A binder at this site faced a chemical compromise: a mostly helical surface where greasy isoleucine, leucine and methionine side chains lay among acids and amides. Covering the nonpolar groups would release ordered water, but any polar group buried along the way would need a new partner. The target was a coiled-coil protein from Legionella israelensis, possibly a single domain of it, and the binder was an antibody Fv. All structures and effects on binding described here came from computer prediction, with none measured in a laboratory.

Target sequence: MNKKTEPLINLLDADTHDNIIRLQQKLKGLKTEISVKLESLTKEHEEYKYLQQLAEEVDIAIQQIENLMNRPITDDEADTIYNNVPMEEFSKKIANRVKEISRLKEKF

Starting antibody: VH: QVQLVQSGAEVKKPGASVKVSCKASGYRFTFHYIHWVRQAPGQGLEWMGTIHPRFRKANYAQKFQGRVSMTRDTSTSTVYMELSSLRYEDTAVYYCARLNIEPSSSSSNSYTLFIPYWGQGTLVTVSS VL: QSVLTQPASVSGSPGQSITISCTGTSSDIGRFDYISWYQQHPGKAPKLMIYEVTKRASGVSSRFSGSKSGNTASLTISGLQAEDEADYYCFSYLSVKNVVFGGGTKLTVL

Predicted complex (target, then binder):
Amino acid sequence: MNKKTEPLINLLDADTHDNIIRLQQKLKGLKTEISVKLESLTKEHEEYKYLQQLAEEVDIAIQQIENLMNRPITDDEADTIYNNVPMEEFSKKIANRVKEISRLKEKF
Amino acid sequence: QVQLVQSGAEVKKPGASVKVSCKASGYRFTFHYIHWVRQAPGQGLEWMGTIHPRFRKANYAQKFQGRVSMTRDTSTSTVYMELSSLRYEDTAVYYCARLNIEPSSSSSNSYTLFIPYWGQGTLVTVSS
Amino acid sequence: QSVLTQPASVSGSPGQSITISCTGTSSDIGRFDYISWYQQHPGKAPKLMIYEVTKRASGVSSRFSGSKSGNTASLTISGLQAEDEADYYCFSYLSVKNVVFGGGTKLTVL
Repeated sequence: MNKKTEPLINLLDADTHDNIIRLQQKLKGLKTEISVKLESLTKEHEEYKYLQQLAEEVDIAIQQIENLMNRPITDDEADTIYNNVPMEEFSKKIANRVKEISRLKEKF
Repeated sequence: QVQLVQSGAEVKKPGASVKVSCKASGYRFTFHYIHWVRQAPGQGLEWMGTIHPRFRKANYAQKFQGRVSMTRDTSTSTVYMELSSLRYEDTAVYYCARLNIEPSSSSSNSYTLFIPYWGQGTLVTVSS
Repeated sequence: QSVLTQPASVSGSPGQSITISCTGTSSDIGRFDYISWYQQHPGKAPKLMIYEVTKRASGVSSRFSGSKSGNTASLTISGLQAEDEADYYCFSYLSVKNVVFGGGTKLTVL
């Protein structure tokens, strides 16, 4: 009975879905770029620690989106989804974080 | 088990409208997007838009904005696509299709989207 | 609207292997695993064969495999059979309302 669920990502309106997917794409792209840069540096390099911290922040943001989007939603929850999950505020927070990380990465 | 059954073929004159139905069964209708894709004779597939049965607002490809309307009736698990101001180039087979969104096993993306379930298609012929 | 590039046609003999290419951008193919492949016989709806670049859909023969290199995805059909003669489409699904289609490839089995 309670095992019939779908992940939240299936229940988003198209604009919200598009925004979340684009943010996820950008974050995964940033992670790849940082990882490539780290491979070109030695651990003694001054920027190595900073890029390592930035990669961790990217990973945290990715995990936060995945945890929310994978949340199992029942039939009852689906009828009230916007009342239970403040998607607009979550989307804005992640977008701001992506912008901040992108600006910091550009200094390298 | 998942089935999408579409209404029958139609012949229309230029300037008319057509409304194609797509009845879904074998799954929870209000949990998945339905896409509409058309294919002119001898041509490739063309995305027209999508509707999620939980939302009134559909999303249309820019080419069809203003001429297409997608609606649904949750009591009958049916999605409708209406195309107005028909032209000869609107002659095509029209498909409804159910979108799947699943967690990705790839490190490159969190989710994958694909279309495993298609209706049988509805031929709409526009002729004088 | 961007388009994925496929050859207009490919051909092969029974028992051979053939490959159909699908070329796009880094955002459509190279950086992400968005590619799915669809088979369409005349008068029939498309049938999903491969999704997420390499995953076979349920009930699809292991003769069908998918891969990518750089900005080019590939569908490979080994042990070619007459029933494989069809049109093949690649799709890149970026989001619910953001999809990029290939123009299709006609496979002829000689």

Numbering runs sequentially along each chain. Antibody residues carry the prefix VH or VL, and all others belong to the target. Each step mutated the current lead, meaning the best design up to that point, beginning with the starting antibody.

Step 1 combined VH H52Y, VH N59G and VL R31M, and was predicted to reduce affinity sharply. In CDR-H2, VH H52 had donated or accepted a hydrogen bond at the backbone of target N10. VH N59 only grazed A14 and D15, as VL R31 did G29. The variant could not be placed reliably, so its contacts were unknown. A longer tyrosine may have fitted poorly against the backbone, but the three mutations could not be separated. All were dropped.

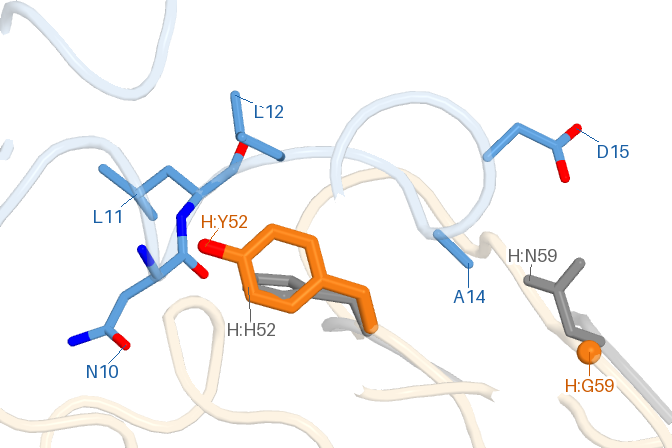
VH H52Y and N59G, laid onto the earlier design's pose near target N10, L12, A14 and D15, with old side chains gray, new ones orange and target residues blue. These views use one predicted model apiece and draw its polar contacts as dashes; the discussion ignores those that don't recur across predictions.

In step 2, VH F55H with VL N98S probably left the antibody binding about as tightly, according to the model. VH F55 had rested against target L11, L12, D13 and Y82. Histidine kept D13 and Y82 but let go of the leucines, while VL S98 just reached D18. The leucine contacts therefore seemed dispensable in this pairing. The current lead stayed.

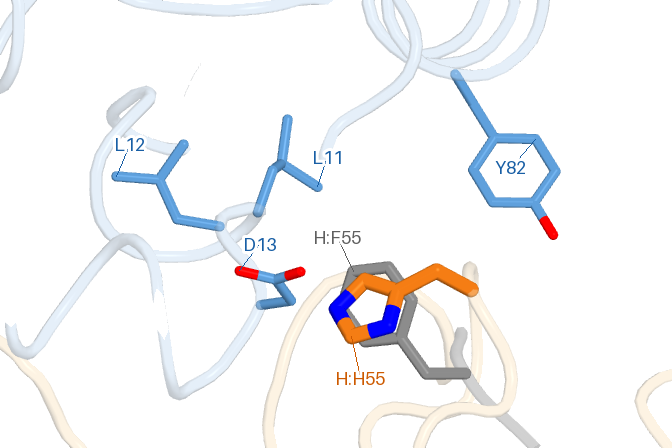
VH F55H beside target L11, L12, D13 and Y82.

For step 3, the modeled complex suggested that VH S110N, VL L94V and VL K97F loosened binding greatly. VH S110, in CDR-H3, had hydrogen-bonded to target Q24 and E66. In CDR-L3, VL K97 had formed a salt bridge with D15 and lain against A14 and D18, while VL L94 brushed I21. No dependable binding geometry emerged. Asparagine may have crowded the serine's site, and phenylalanine could not replace a charge pair. The set was discarded.

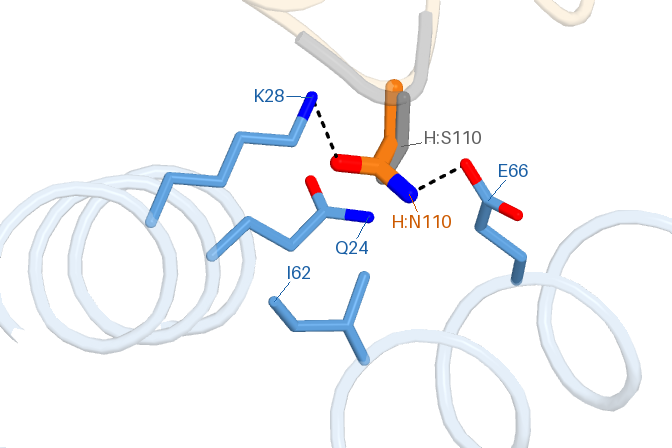
VH S110N among target Q24, K28, I62 and E66.

Step 4 introduced VH F31P and VH S108D, which made the predicted interaction weaker than the current lead's. The ring of VH F31, in CDR-H1, had covered target E6, L11 and D75, whereas proline reached only E6. VH D108 gained a hydrogen bond to K28 involving backbone, but VH S110 lost its bond to E66. Reduced coverage at position 31 was a plausible cause, and neither mutation was kept.

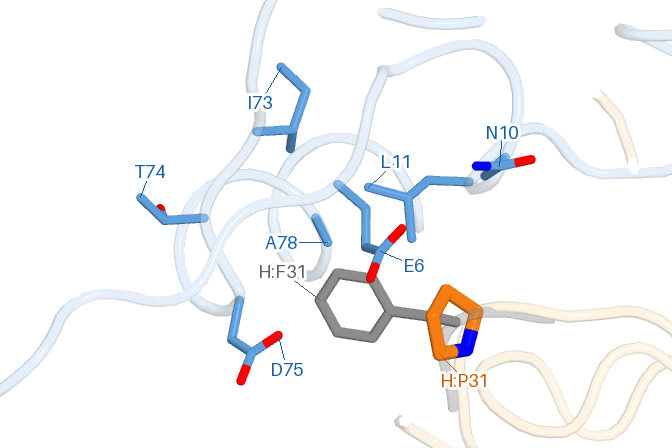
VH F31P near target E6, L11 and D75.

In the step 5 variant, VH F31H with VH N109E, computed binding was weaker than in the current lead. Histidine retained the contacts with target E6, L11 and D75 and even added a hydrogen bond to D75. VH E109 remained at the fringe of K28, as the asparagine had been. These contacts did not explain the loss, although partly burying a more polar ring may have carried a cost. The pair was rejected.

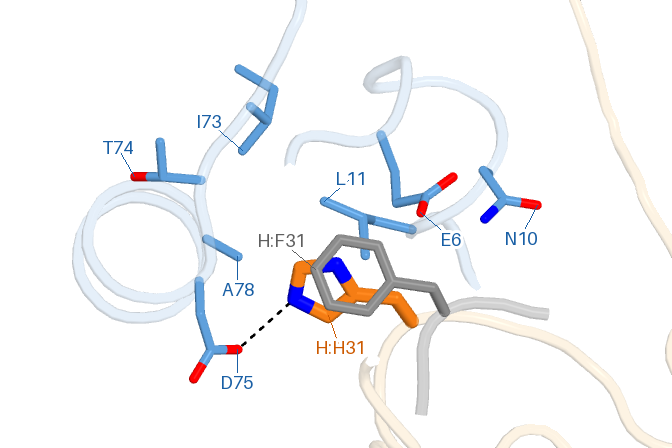
VH F31H near target E6, L11 and D75.

Step 6 paired VH Y111F with VL Y34F, and was predicted to enhance affinity. Each mutation removed a hydroxyl. VH Y111 had contacted target I9, Q24, M69 and N70, with a hydrogen bond to N70. Phenylalanine kept I9 and M69 and exchanged the amides for H17 and I21. In CDR-L1, VL F34 gave up a hydrogen bond to Q25 and lightly touched I21. VH S108 also gained a backbone-mediated bond to K28. Freed of their polar anchors, the rings may have settled better onto the nonpolar surface. This variant became the current lead.

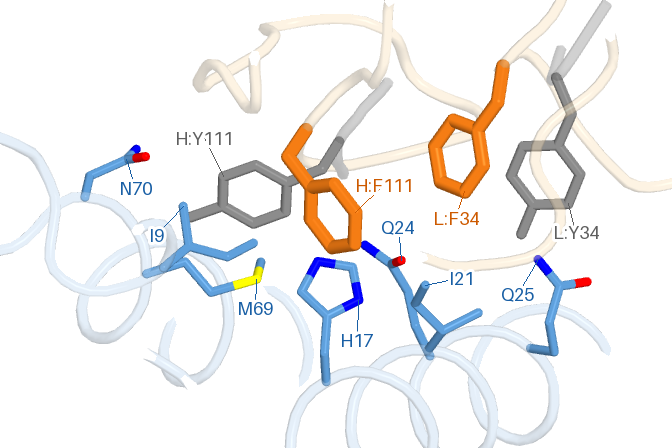
VH Y111F and VL Y34F with target I9, H17, I21, Q24, Q25, M69 and N70.

In step 7, VH S104V and VH F111Y probably left the antibody binding less tightly in the model. Neither serine nor valine at VH 104 made a lasting target contact. The restored tyrosine kept target I9 and M69 but lost H17 and I21, and did not recover its bond to N70. This supported a preference for a ring without a hydroxyl, though an indirect effect of valine remained possible. VH S104 and VH F111 were retained.

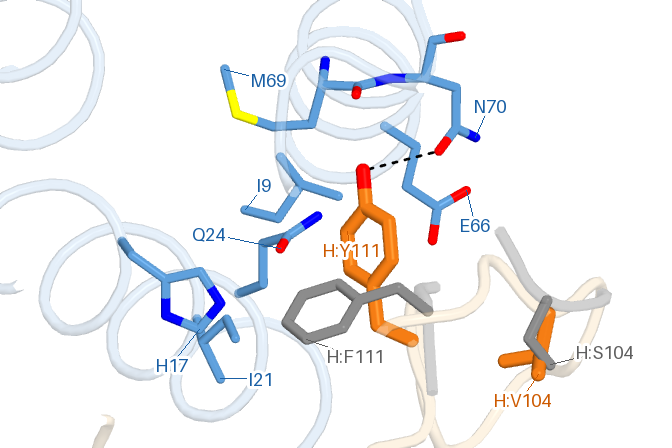
VH F111Y and S104V with target I9, H17, I21, M69 and N70.

Modeling of step 8 suggested that VH F55I with VH S104K left binding essentially unchanged. Like histidine earlier, isoleucine held target D13 and Y82 while losing L11 and L12, so an aromatic ring appeared optional there. VH K104 brought a positive charge close to target K28, with no evident net penalty. The current lead was not replaced.

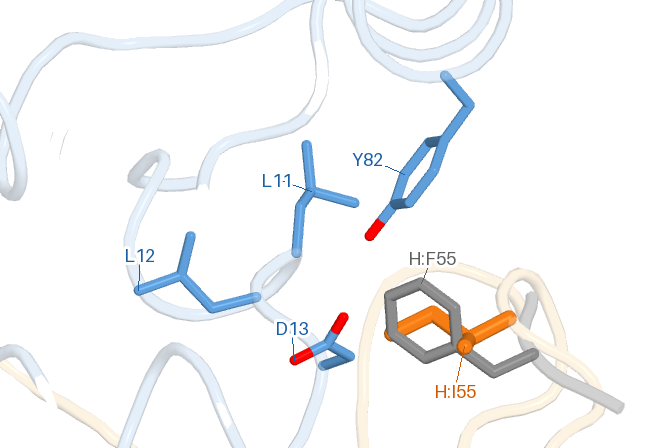
VH F55I beside target L11, L12, D13 and Y82.

Step 9, VH R28Y with VH I101Y, made the predicted interaction far weaker. VH R28, in CDR-H1, had contacted target K4, hydrogen-bonded to its backbone and formed a salt bridge with D75. VH I101, in CDR-H3, had sat against I9. The model found no trustworthy arrangement for the variant. Tyrosine removed the charge at one position and may have been too bulky at the other, and both mutations were abandoned.

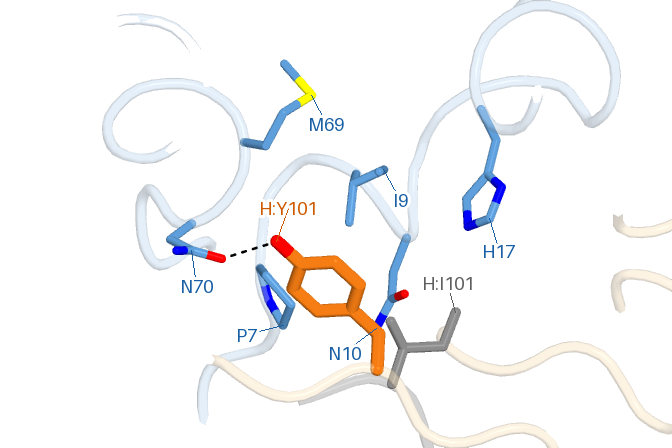
VH I101Y near target I9, N10, H17 and M69.

With VH R28T, VH H32Y and VH N109S in step 10, computed binding was weaker than in the current lead. Threonine lost the arginine's salt bridge and hydrogen bond, and only skimmed target K4. VH Y32 packed against and hydrogen-bonded to E6, which the histidine had only brushed in the current lead, and VH F31 picked up T5. VH S109 stayed marginal, near K28. The added contacts apparently did not offset the losses, and the current lead stood.

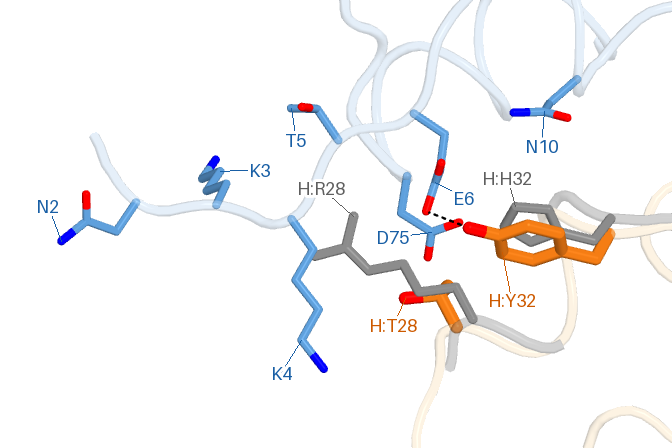
VH R28T and H32Y near target K4, T5, E6 and D75.

Step 11 combined VH Y27L, VH F31N and VH S110H, and was predicted to reduce affinity severely. VH Y27 had no persistent target contact, though it might have supported CDR-H1. VH F31 had covered target E6, L11 and D75, and VH S110 had bonded to Q24 and touched E66. No reliable complex was obtained. Shrinking the ring or enlarging the serine could each have been responsible. None of the three was kept.

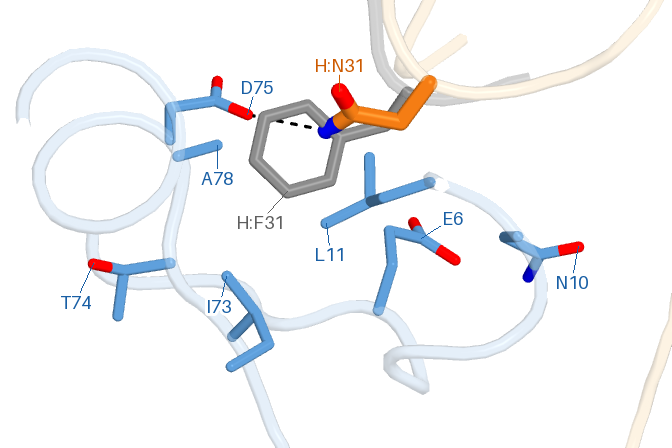
VH F31N near target E6, L11 and D75.

In step 12, VH N59R, VL S95T and VL N98Y probably left the antibody binding less tightly, by the model's estimate. Where VH N59 had grazed target A14, arginine packed against it and added a salt bridge to D15. VL T95 preserved the serine's hydrogen bond to D18 and also reached I21. VL Y98 lost only a faint contact with D18. The contacts offered no clear reason for the decline, and the mutations were dropped.

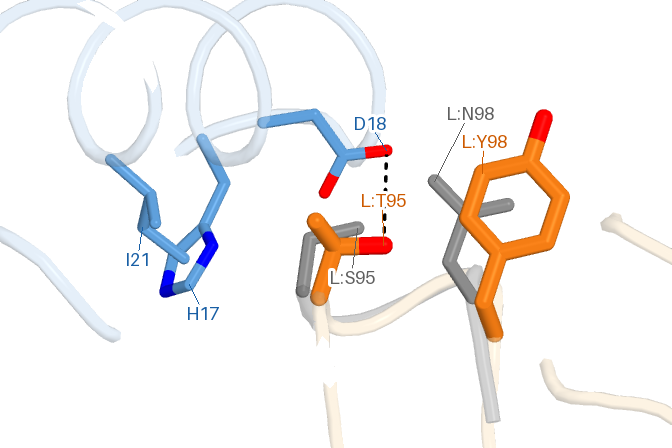
VL S95T and N98Y near target H17, D18 and I21.

For step 13, the modeled complex suggested that VH R28T, VH P103V and VH N109S tightened binding. Threonine again surrendered the arginine's bonds, only brushing target K4, E6 and D75. VH P103 had touched N70, whereas valine reached E66 and M69 too. VH S109 replaced the asparagine's glancing contacts with packing on I21 and a hydrogen bond to Q25. The backbone-mediated bond to K28 shifted from VH S108 to VH S105, VH H32 closed on E6 and VH S110 on Q24, and VL S95 released D18.

Step 10 had shared the threonine and serine mutations, so the difference lay in adding VH P103V, keeping VH H32, or both. Removing proline may have let CDR-H3 fit the helices more closely. All three mutations entered the current lead.

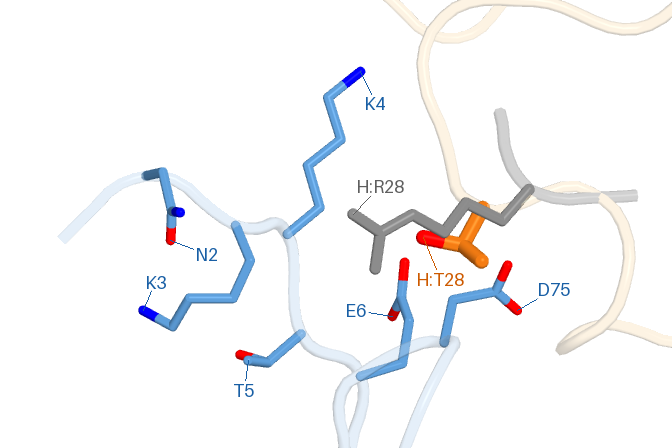
VH R28T near target K4, E6 and D75.

Step 14, VH F55Y with VH S110R, made the predicted interaction much weaker. VH Y55 gained a hydrogen bond to the backbone of target L11 and kept L12 and D13, but lost Y82. VH S110 had by then bonded to Q24, K28 and E66, whereas arginine hardly reached Q24. Backbone-mediated bonds from VH S105 and VH S107 to K28, and from VL R31 to Q25, also vanished, although VL S95 regained D18. Since position 55 had tolerated other changes, a long cation disrupting the loop near K28 was the likelier cause. The pair was discarded.

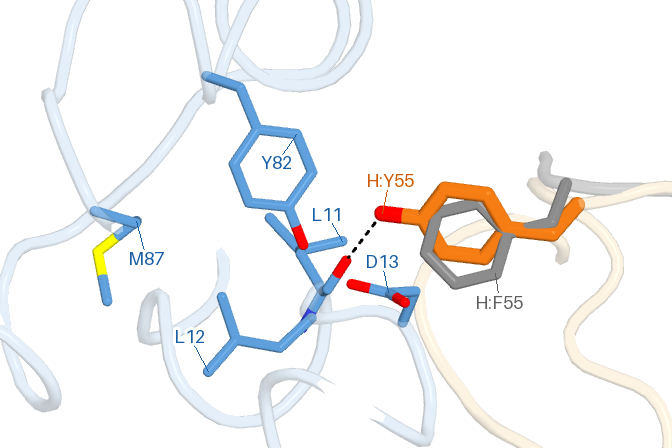
VH F55Y beside target L11, L12, D13 and Y82.

In the step 15 variant, with VH Y27W, VH Y33S and VH F111I, computed binding was weaker than in the current lead. VH 27 remained out of steady contact, and VH S33 lost the tyrosine's light touches on target L12, D13 and A14. Isoleucine at VH 111 kept I9, I21 and M69 but missed H17 and I20, perhaps lacking the ring's breadth. VL Y93 and VL V96 gained bonds to D18, while VL V96 lost packing on H17 and VL K97 on A14. The current lead was retained.

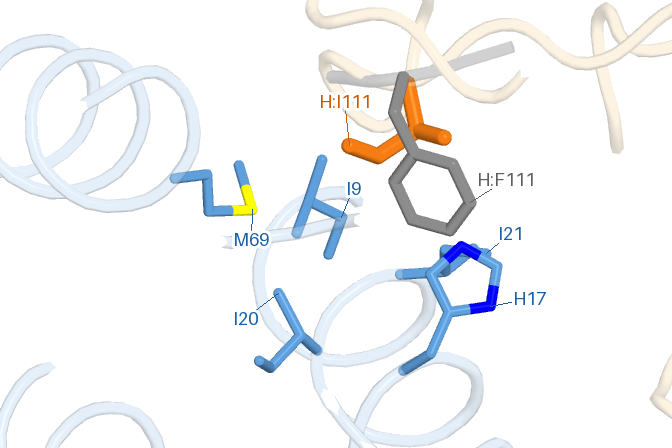
VH F111I among target I9, H17, I20, I21 and M69.

The best design overall came from step 13, carrying VH R28T, P103V, N109S and Y111F together with VL Y34F. It was predicted to bind far better than the starting antibody, with a confidently modeled interface.

Final antibody: VH: QVQLVQSGAEVKKPGASVKVSCKASGYTFTFHYIHWVRQAPGQGLEWMGTIHPRFRKANYAQKFQGRVSMTRDTSTSTVYMELSSLRYEDTAVYYCARLNIEVSSSSSSSFTLFIPYWGQGTLVTVSS VL: QSVLTQPASVSGSPGQSITISCTGTSSDIGRFDFISWYQQHPGKAPKLMIYEVTKRASGVSSRFSGSKSGNTASLTISGLQAEDEADYYCFSYLSVKNVVFGGGTKLTVL

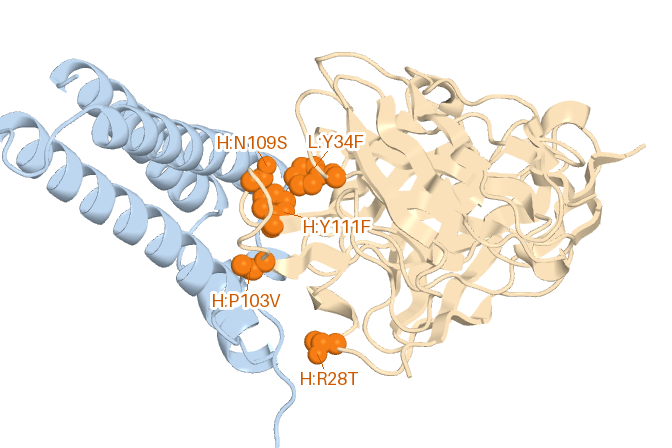
The whole final complex, with the target pale blue, the antibody pale orange and side chains that differ from the start as orange spheres.

Because every step changed several residues, the preferences at single positions remained inferences. The predictions favored nonpolar coverage of target I9, H17, I20, I21 and M69, centered on phenylalanine at VH 111. Around it lay isoleucine at VH 101, valine at VH 103 and phenylalanines at VL 32 and 34. At the polar rim of Q24, Q25, K28 and E66, they favored small hydrogen-bonding serines in CDR-H3, especially VH S110.

A second patch, around target E6, L11 and D75, appeared to want phenylalanine at VH 31. The final model also used histidines at VH 32 and 52 for E6 and the N10 backbone, and VH R54 for the acids D75 and D79. VH 55 seemed more permissive, and the VH R28 salt bridge could be spared. The predictions argued against larger side chains at VH 110, smaller or more polar ones at VH 31, and tyrosine or isoleucine at VH 111. An extra hydrogen bond or salt bridge was no reliable sign of better predicted binding.